Mutating a minibinder against an Aspergillus oryzae hydrolase

The target is HAD-superfamily hydrolase subfamily IA variant 3 from Aspergillus oryzae.

Target sequence: MASFQISTELSSIRLMAKSSAFLPAIVKHWHKYLLSQLDDAGACWGVVTSGTRALVDGWLGVMNLTHPKMLVVAEDVELGKPDPRCYLLGRKRLGLEHSSSLVVLEDAPSGIRAGKAAGFKVIALTTTHSLEQLQEAGADWIVEDLRSLSVKGVVDGRILLEIRDAYQ

Starting binder sequence: GRTITVQIKYDDEKPLDAKVTIKKTGGGKVTQEEIDDAMDRAFDLAFKMIKRLSEKGVPEEEIDQVKFLLERQMLQNLLALQQ

The two are predicted to dock like this:
């Protein structure tokens, strides 16, 4: 299989990690590669989920993990995705200005639309939806999984993120 | 020792009727390692089911509903294992 290698360097980013369903798989199986890099770099990141607070608390308890420093849950907003307010609230809770560059990691079309409607760049994962569905939702980059993402460093308090092997 | 069974029963025509079963045979408190393994197996089955539904053209909103349903059932089953 020929792979497409696309290396993109994003500066001035902050990351809002996905999102509602399958949070444990993202936190448990992908956290080691990406989230630890973000923590090591002192990155500004958080979780915006369509799940309820009770669901999140239950999962973190089962996984024996602490809460992320920034969390937006279903109860925090009147309307869920694709409404952008969950991601806008996430930016506010991260203490960021309205003009700050942000990237969203998403695996669902409704979340991609929410991120785009909020004015953010969106990296989509093909874990549960087809490439065509993610493209139609407006994803800026589409990767197979988080292993395609690498934190290359911090410049002036901003994170440089490399995106490799993107479908687009 | 004990055996932990992980199963997702579903019908492609009625995906919202899917049922997750995670059960132990035998006594004693499950370890965190056993919980993690059961969780990994359950998510592997869930991802395969969801990807299959997506490839069959199931609407994106229904796929999201199924994802949420499975996640909720997995949590309930795993919490029961811990008792």
């Amino acid at each position: 299989m020929a792979s497409f290698q696309i290396s993109t360097e994003l500066s001035s980013i902050r990351l809002m990690a996905k999102s509602s369903a399958f949070l444990p798989a993202i936190v448990k199986h992908w956290h080691k590669y990406l989230l630890s890099q973000l923590d090591d770099a002192g990155a500004c990141w958080g979780v915006v989920t369509s799940g309820t607070r009770a669901l999140v608390d239950g999962w973190l308890g089962v996984m024996n993990l602490t809460h992320p420093k920034m969390l937006v849950v279903a109860e925090d907003v009147e309307l869920g995705k694709p409404d952008p307010r969950c991601y806008l609230l996430g930016r506010k809770r991260l203490g960021l200005e309205h003009s700050s560059s942000l990237v969203v990691l998403e695996d669902a079309p409704s979340g991609i639309r929410a991120g785009k409607a909020a004015g953010f760049k969106v990296i989509a994962l093909t874990t549960t939806h087809s490439l065509e569905q993610l493209q139609e939702a407006g994803a800026d980059w589409i990767v197979e999984d988080l292993r395609s993402l690498s934190v290359k460093g911090v410049v002036d308090g901003r994170i440089l993120l490399e995106i490799r092997d993107a479908y687009q | 020792g004990r055996t932990i069974t992980v199963q997702i029963k579903y019908d492609d025509e009625k995906p919202l009727d899917a049922k997750v079963t995670i059960k132990k045979t035998g006594g004693g408190k499950v370890t965190q390692e056993e919980i993690d393994d059961a969780m990994d197996r359950a998510f592997d089955l869930a991802f395969k089911m969801i990807k299959r539904l997506s490839e069959k053209g199931v609407p994106e909103e229904e796929i999201d509903q199924v994802k949420f349903l499975l996640e909720r059932q997995m949590l309930q089953n795993l919490l029961a294992l811990q008792q």

Every structure here, and every verdict on whether a mutation strengthens, weakens or preserves binding, comes from computation rather than measurement.

1. In terms of binding, is the Met39Ala variant an improvement or a regression over the starting binder? A predicted improvement, so it becomes the template, the best design so far, on which further mutations are made. Met39, in the binder's first helix, lies against target Lys28, Trp59 and Met63, whereas alanine reaches only Met63. Lost contacts do not explain a gain, but methionine may crowd this spot.

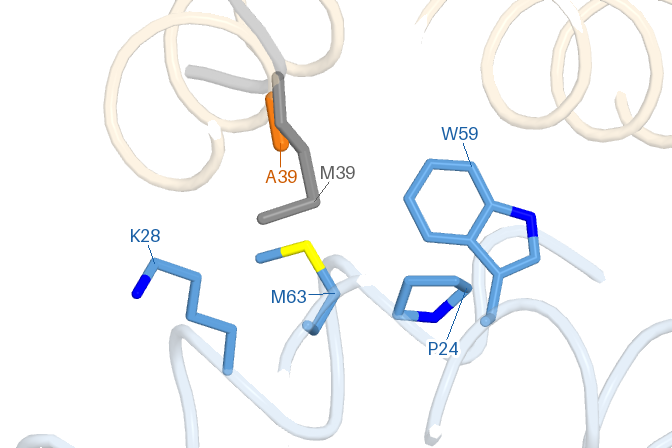
Met39Ala, with the old side chain in gray, the new one in orange and target Pro24, Lys28, Trp59 and Met63 in blue. Here and below, any dashes link polar atoms that lie close in one sampled model; a bond that most other predictions lack is treated as absent in the text.

2. Where does the Leu78Tyr/Leu79Trp variant stand relative to the template? Behind it in predicted binding, so both leucines stay. In the second helix, Tyr78 meets target Trp59 and Val62 as leucine did, while Trp79 trades firm contact with target Val62 for a graze of Gly58 and Val62. The rings may fit this target helix poorly, though neither is tested alone.

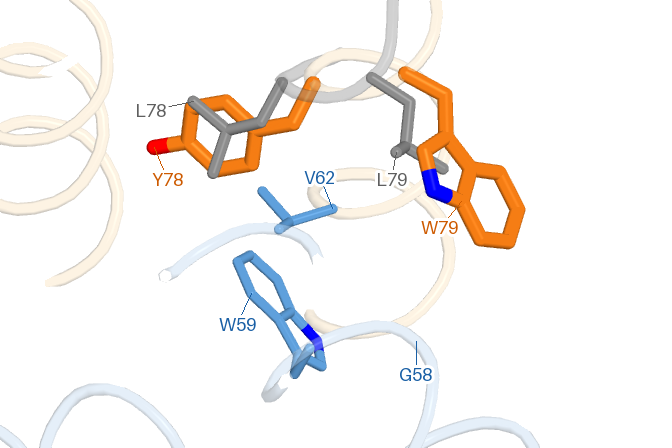
Leu78Tyr/Leu79Trp beside target Gly58, Trp59 and Val62.

3. Does Phe47Tyr/Glu71Ser/Leu75Pro/Gln82Glu improve complementarity at the interface? No, predicted binding worsens greatly, and the template stands. Tyr47 keeps its target neighbors, and position 82 loses only a faint contact. Ser71 forms new hydrogen bonds but gives up target Leu23, Pro24 and Leu55, while Pro75 loses target Gly58 and Val62. Proline also tends to disrupt helices, making it a plausible but unproven cause.

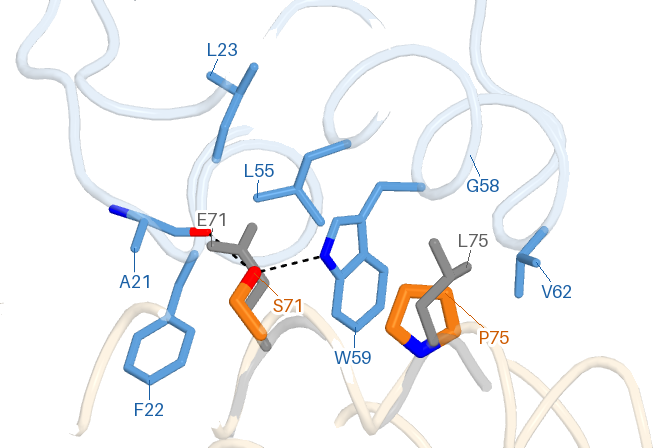
Glu71Ser/Leu75Pro with target Ala21, Phe22, Leu23, Leu55, Gly58, Trp59 and Val62.

4. After Phe43Met/Phe68Leu, does the binder attach better than before? Yes, it is predicted to, and both mutations enter the template. In the first helix, Phe43 covers target Phe22, Pro24, Ala25 and Trp59, of which methionine keeps only Ala25. In the second, Leu68 sits more loosely by target Ser50 and Gly51 than phenylalanine did. Meanwhile binder Asp64 gains a hydrogen bond to target Ser110, and binder Lys67 a salt bridge to target Asp107. Shedding bulk may let these polar pairs settle together.

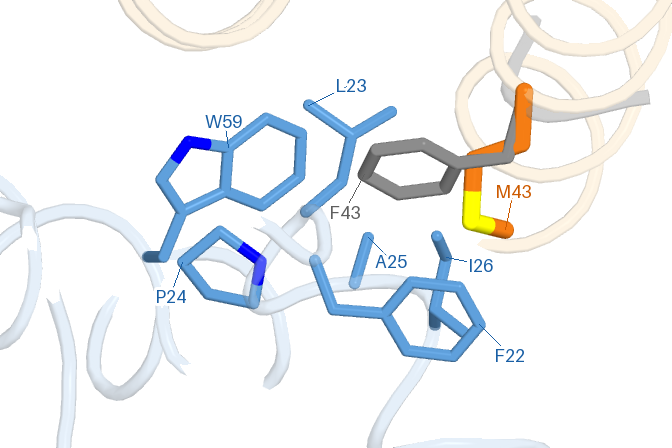
Phe43Met near target Phe22, Pro24, Ala25 and Trp59.

5. Is the Gln32Asn/Met43Asn variant an improvement or a regression? Neither; its predicted binding is on par, and the template is kept. The shorter Asn32 loses the hydrogen bond to the backbone of target Val62, and position 43 shifts from target Ala25 to Pro24. Neither that bond nor methionine itself appears essential, although opposing effects could cancel.

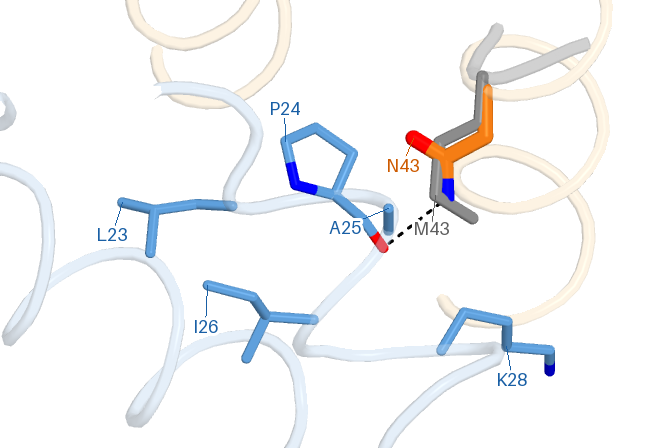
Met43Asn beside target Pro24, Ala25 and Lys28.

6. How does the Asp40Ile/Asp64Leu/Leu75Pro/Gln82Ala variant compare with the template? It falls far behind in predicted binding and is dropped. Ile40 forfeits a salt bridge to target Lys28, Leu64 the hydrogen bond to target Ser110, and Ala82 a slight touch on target Val62. Pro75 retains target Trp59 but loses Leu55, Gly58 and Val62. Proline is again suspect, though the polar losses may contribute.

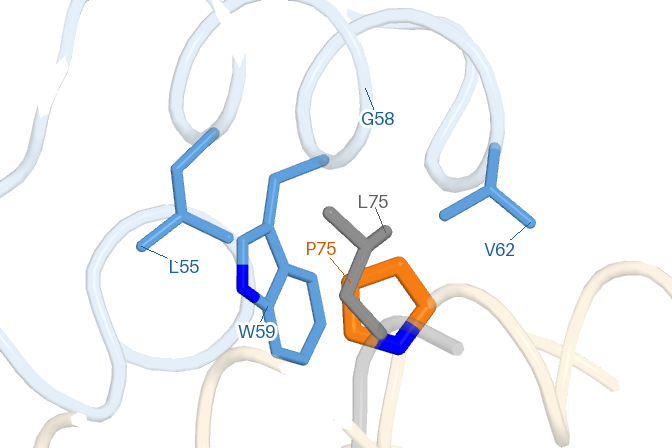
Leu75Pro facing target Leu55, Gly58, Trp59 and Val62.

7. Does Gln32Phe/Leu78Trp give a better fit to the target? No, computed binding is much worse, and neither mutation is kept. Phe32 loses the bond to target Val62 and finds no stable partner, while Trp78 holds target Val62 but loses Trp59. Since variant 5 tolerates losing that bond, the bulky ring at 78 seems the likelier cause, in keeping with variant 2.

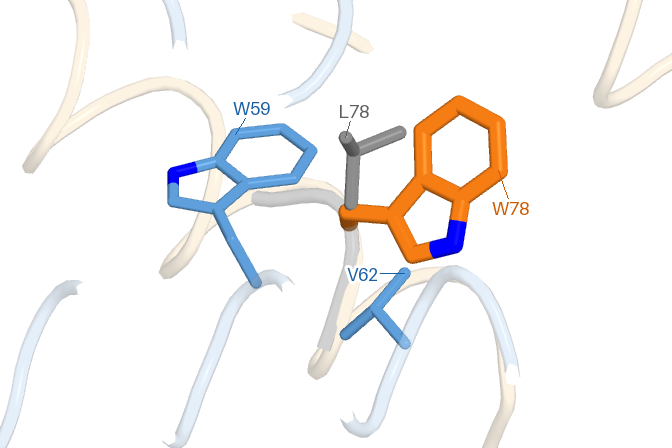
Leu78Trp next to target Trp59 and Val62.

8. With Asp36Met/Phe47Ile/Lys67Arg/Arg72Tyr, does the binder hold the target better? Yes, by prediction, and all four mutations join the template. Met36 exchanges a salt bridge to target Lys28 for nonpolar contact with target Met63. Ile47 meets target Thr127 instead of Phe22 and Thr128, and Tyr72 only skims target Leu55, where arginine rested. Arg67 keeps the salt bridge to target Asp107, adding contact with target Ala21 and a hydrogen bond to Thr128. Its broad guanidinium group suits such neighboring acceptors, but the credit belongs to the set.

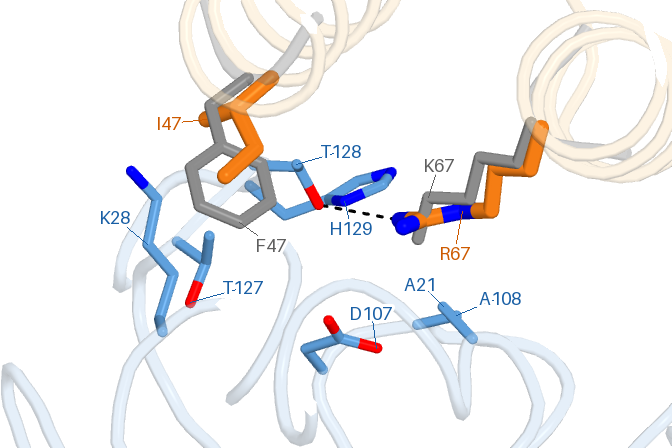
Phe47Ile/Lys67Arg among target Ala21, Asp107, Thr127 and Thr128.

9. Is the Met43Ile variant a step forward or back in binding? Neither, by prediction, so methionine stays. In the current template Met43 touches target Pro24, Val27 and Lys28, while the shorter, branched isoleucine reaches only Pro24. As with asparagine, extensive contact here seems unnecessary.

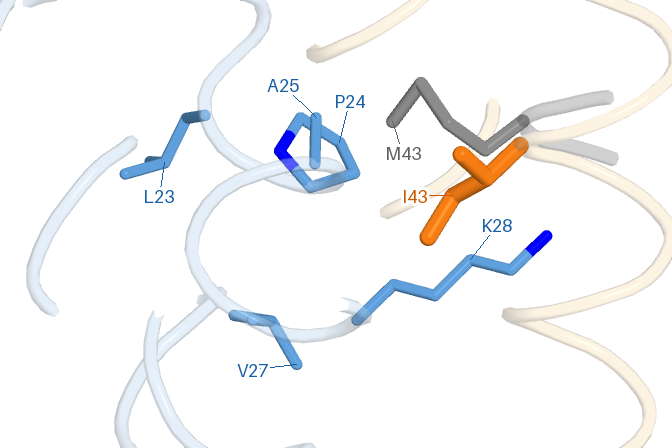
Met43Ile near target Pro24, Val27 and Lys28.

10. Where does the Asp40Leu variant stand against the template? Level in predicted binding, and it is not adopted. A first-helix salt bridge to target Lys28 becomes a glancing contact. Binder Asp44 also pairs with that lysine, which may cushion the loss.

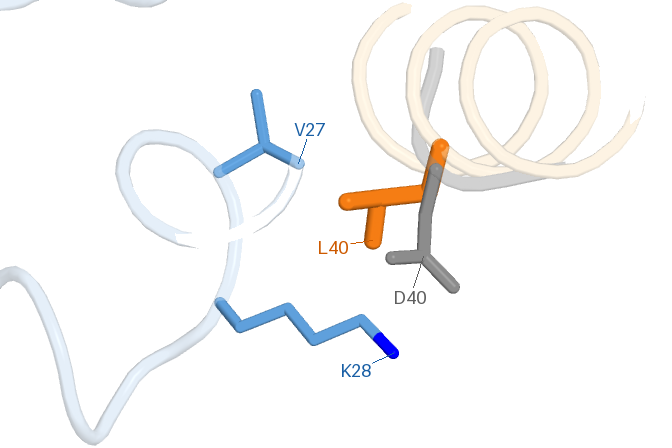
Asp40Leu beside target Val27 and Lys28.

11. Does Ser54Pro improve complementarity? No, modelled binding is about unchanged, and serine remains. Proline still rests against target His129 but loses the hydrogen bonds to target Thr128 and Gln133. These bonds apparently add little, and this first-helix site seems able to accommodate proline.

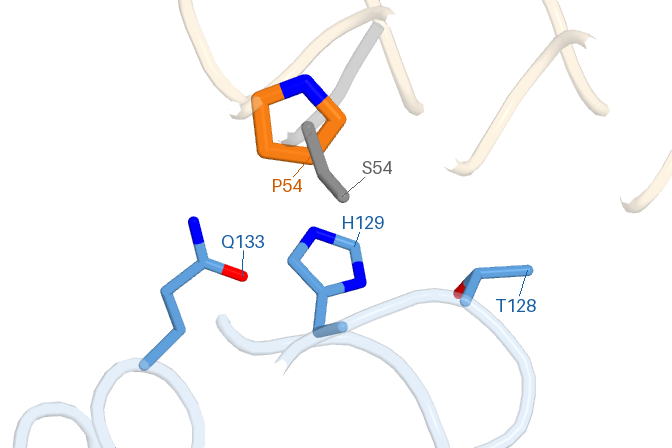
Ser54Pro with target Thr128, His129 and Gln133.

12. After Glu60Ile, does the binder attach more firmly? No, it is expected to attach about as before, and the template stands. In the second helix, isoleucine keeps contact with target Pro109 but loses target His129, hydrogen bond included. Binder Arg67 picks up a bond to that histidine, possibly compensating.

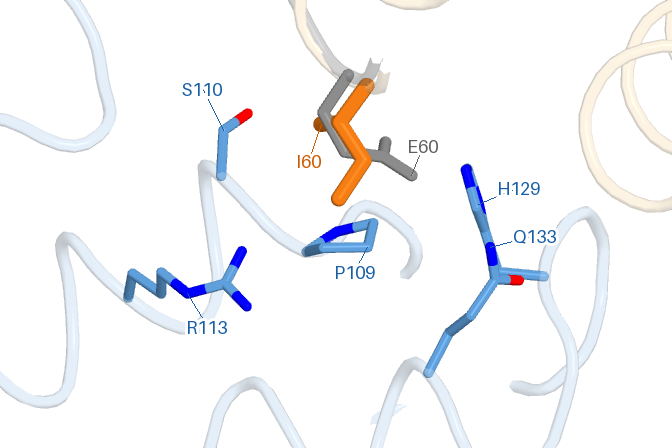
Glu60Ile near target Pro109, Ser110 and His129.

13. Is the Ser54Glu/Asp64Asn variant an improvement or a regression? A predicted regression, so it is set aside. Glu54 hydrogen-bonds to target Ser130 and Gln133 but no longer to the Thr128 backbone. Asn64 preserves the bond to target Ser110, while binder Glu60 shifts from target His129 toward Ser110. These contacts do not clearly explain the decline, since variants 11 and 12 tolerate similar losses.

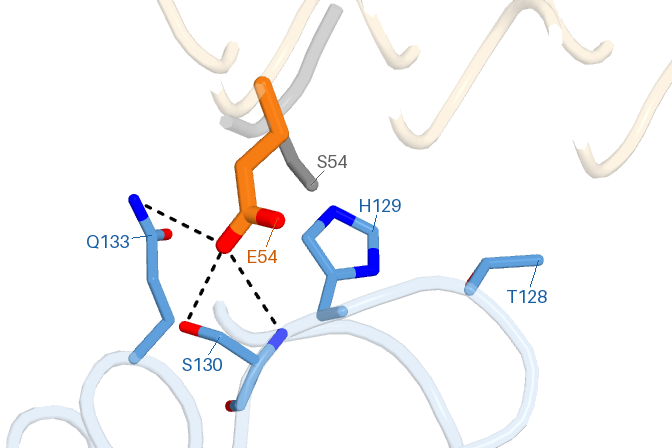
Ser54Glu among target Thr128, His129, Ser130 and Gln133.

14. Where does the Ile35Val variant fall relative to the template? Level in computed binding, so isoleucine is retained. Both side chains merely brush target Val62 from the first helix, so trimming a carbon probably removes little from the interface.

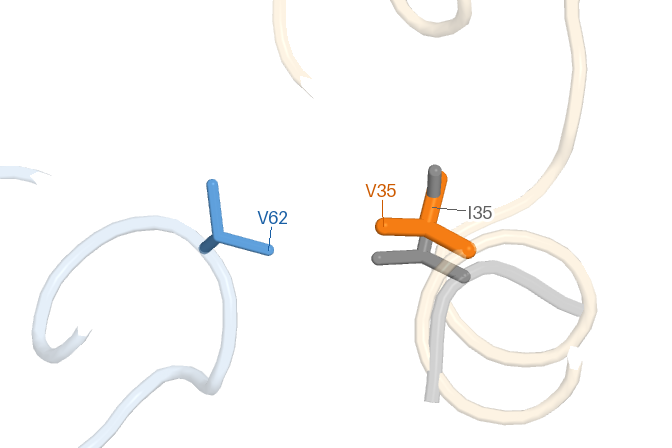
Ile35Val next to target Val62.

15. Does Asp44Tyr make the surfaces match better? No, predicted binding stays about the same, and aspartate is kept. Tyrosine gives up the salt bridge to target Lys28 and makes no lasting contact. Together with variant 10, this suggests that either aspartate can go while the other remains.

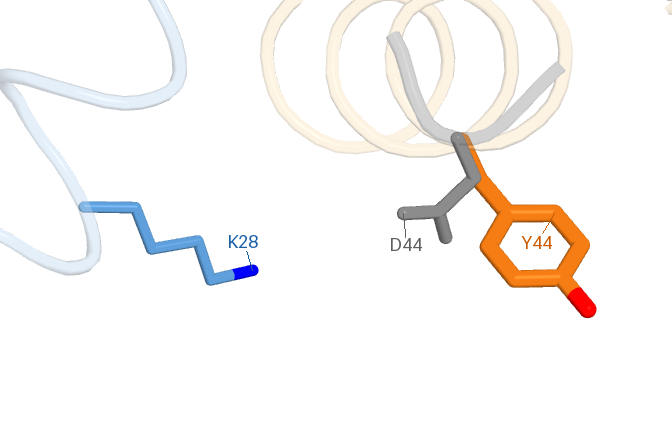
Asp44Tyr beside target Lys28.

16. Does the binder attach better after Gln32Glu/Met43Phe/Ile63Lys/Leu75Asn? No, it is predicted to attach far less well, and the variant is discarded. Glu32 moves its hydrogen bond from target Val62 to Asn64, and Lys63 bonds to target His129. Phe43 restores a ring removed in variant 4, again covering target Phe22, Pro24, Ala25 and Trp59. Asn75 bonds to the backbone of target Gly58 but loses Leu55 and Val62. A polar amide in this hydrophobic patch is plausibly costly, though its effect is not isolated.

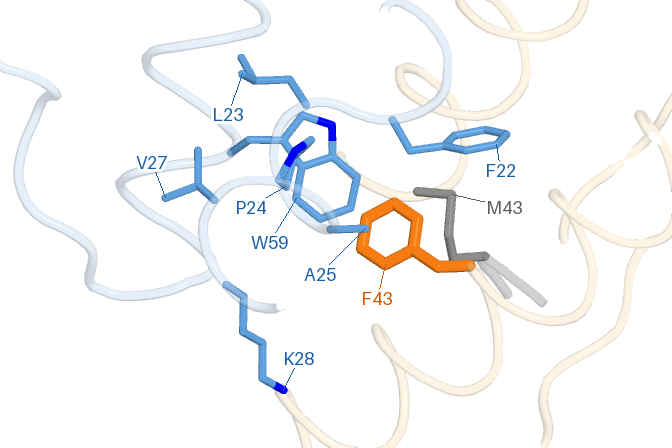
Met43Phe with target Phe22, Pro24, Ala25, Val27, Lys28 and Trp59.

17. In terms of binding, is Gln32Arg/Ala39Glu/Arg67Lys/Leu79Phe a gain or a loss? A predicted loss, leaving the template unchanged. Arg32 keeps the backbone bond to target Val62. Glu39 brings a charge against target Pro24 and Trp59 and leaves Met63, while Lys67 retains target Asp107 but loses Thr128. Phe79 spreads over target Gly58 and Val62 as binder Leu78 loses that valine. Crowding at 39 would agree with variant 1, but the other mutations could share the blame.

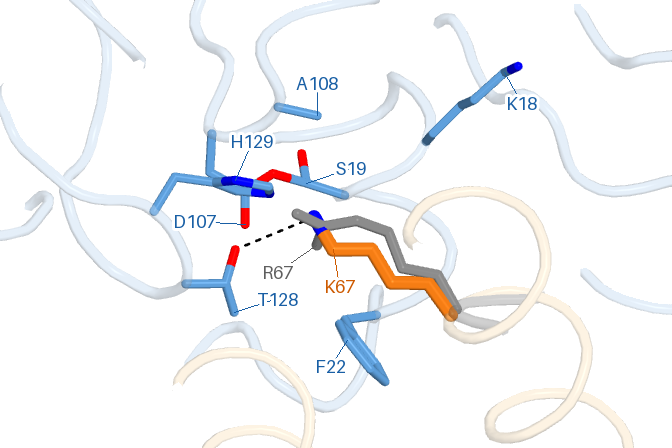
Arg67Lys near target Phe22, Asp107 and Thr128.

The best design is variant 8, predicted to bind far better than the start. It carries Asp36Met/Met39Ala/Phe43Met/Phe47Ile/Lys67Arg/Phe68Leu/Arg72Tyr.

Final binder sequence: GRTITVQIKYDDEKPLDAKVTIKKTGGGKVTQEEIMDAADRAMDLAIKMIKRLSEKGVPEEEIDQVRLLLEYQMLQNLLALQQ

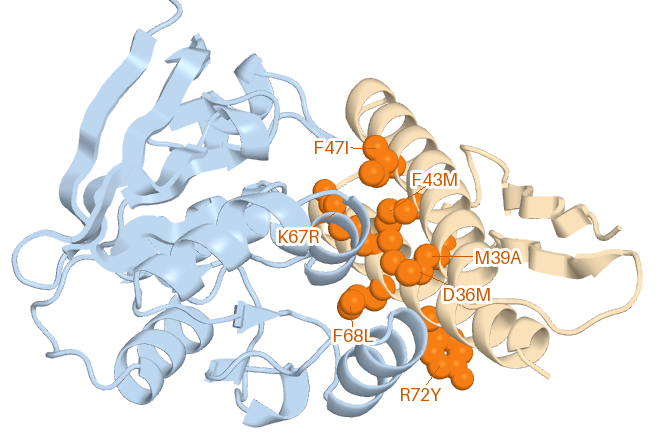
The final complex, with the target in pale blue, the binder in pale orange and side chains that differ from the start as orange spheres.

The predictions favor a binder that covers the target's hydrophobic patch of Leu55, Trp59, Val62 and Met63 with nonpolar, nonaromatic side chains: leucines at 75, 78 and 79, methionines at 36 and 74, and a small alanine at 39, the only gain traced to a single mutation. Toward the target's loops, the favored design is more polar, with binder Arg67 engaging target Asp107 and Thr128, and binder Asp64 bonding to target Ser110. It also has methionine, isoleucine and leucine in place of phenylalanine at 43, 47 and 68, though these arrive in combinations. Binder positions 35, 40, 43, 44, 54 and 60 each tolerate a single substitution without benefit.

On the evidence of combined mutations, the predictions disfavor proline or asparagine at binder position 75, aromatic rings at 78 and 79, glutamate at 39, and the pairing Ser54Glu/Asp64Asn.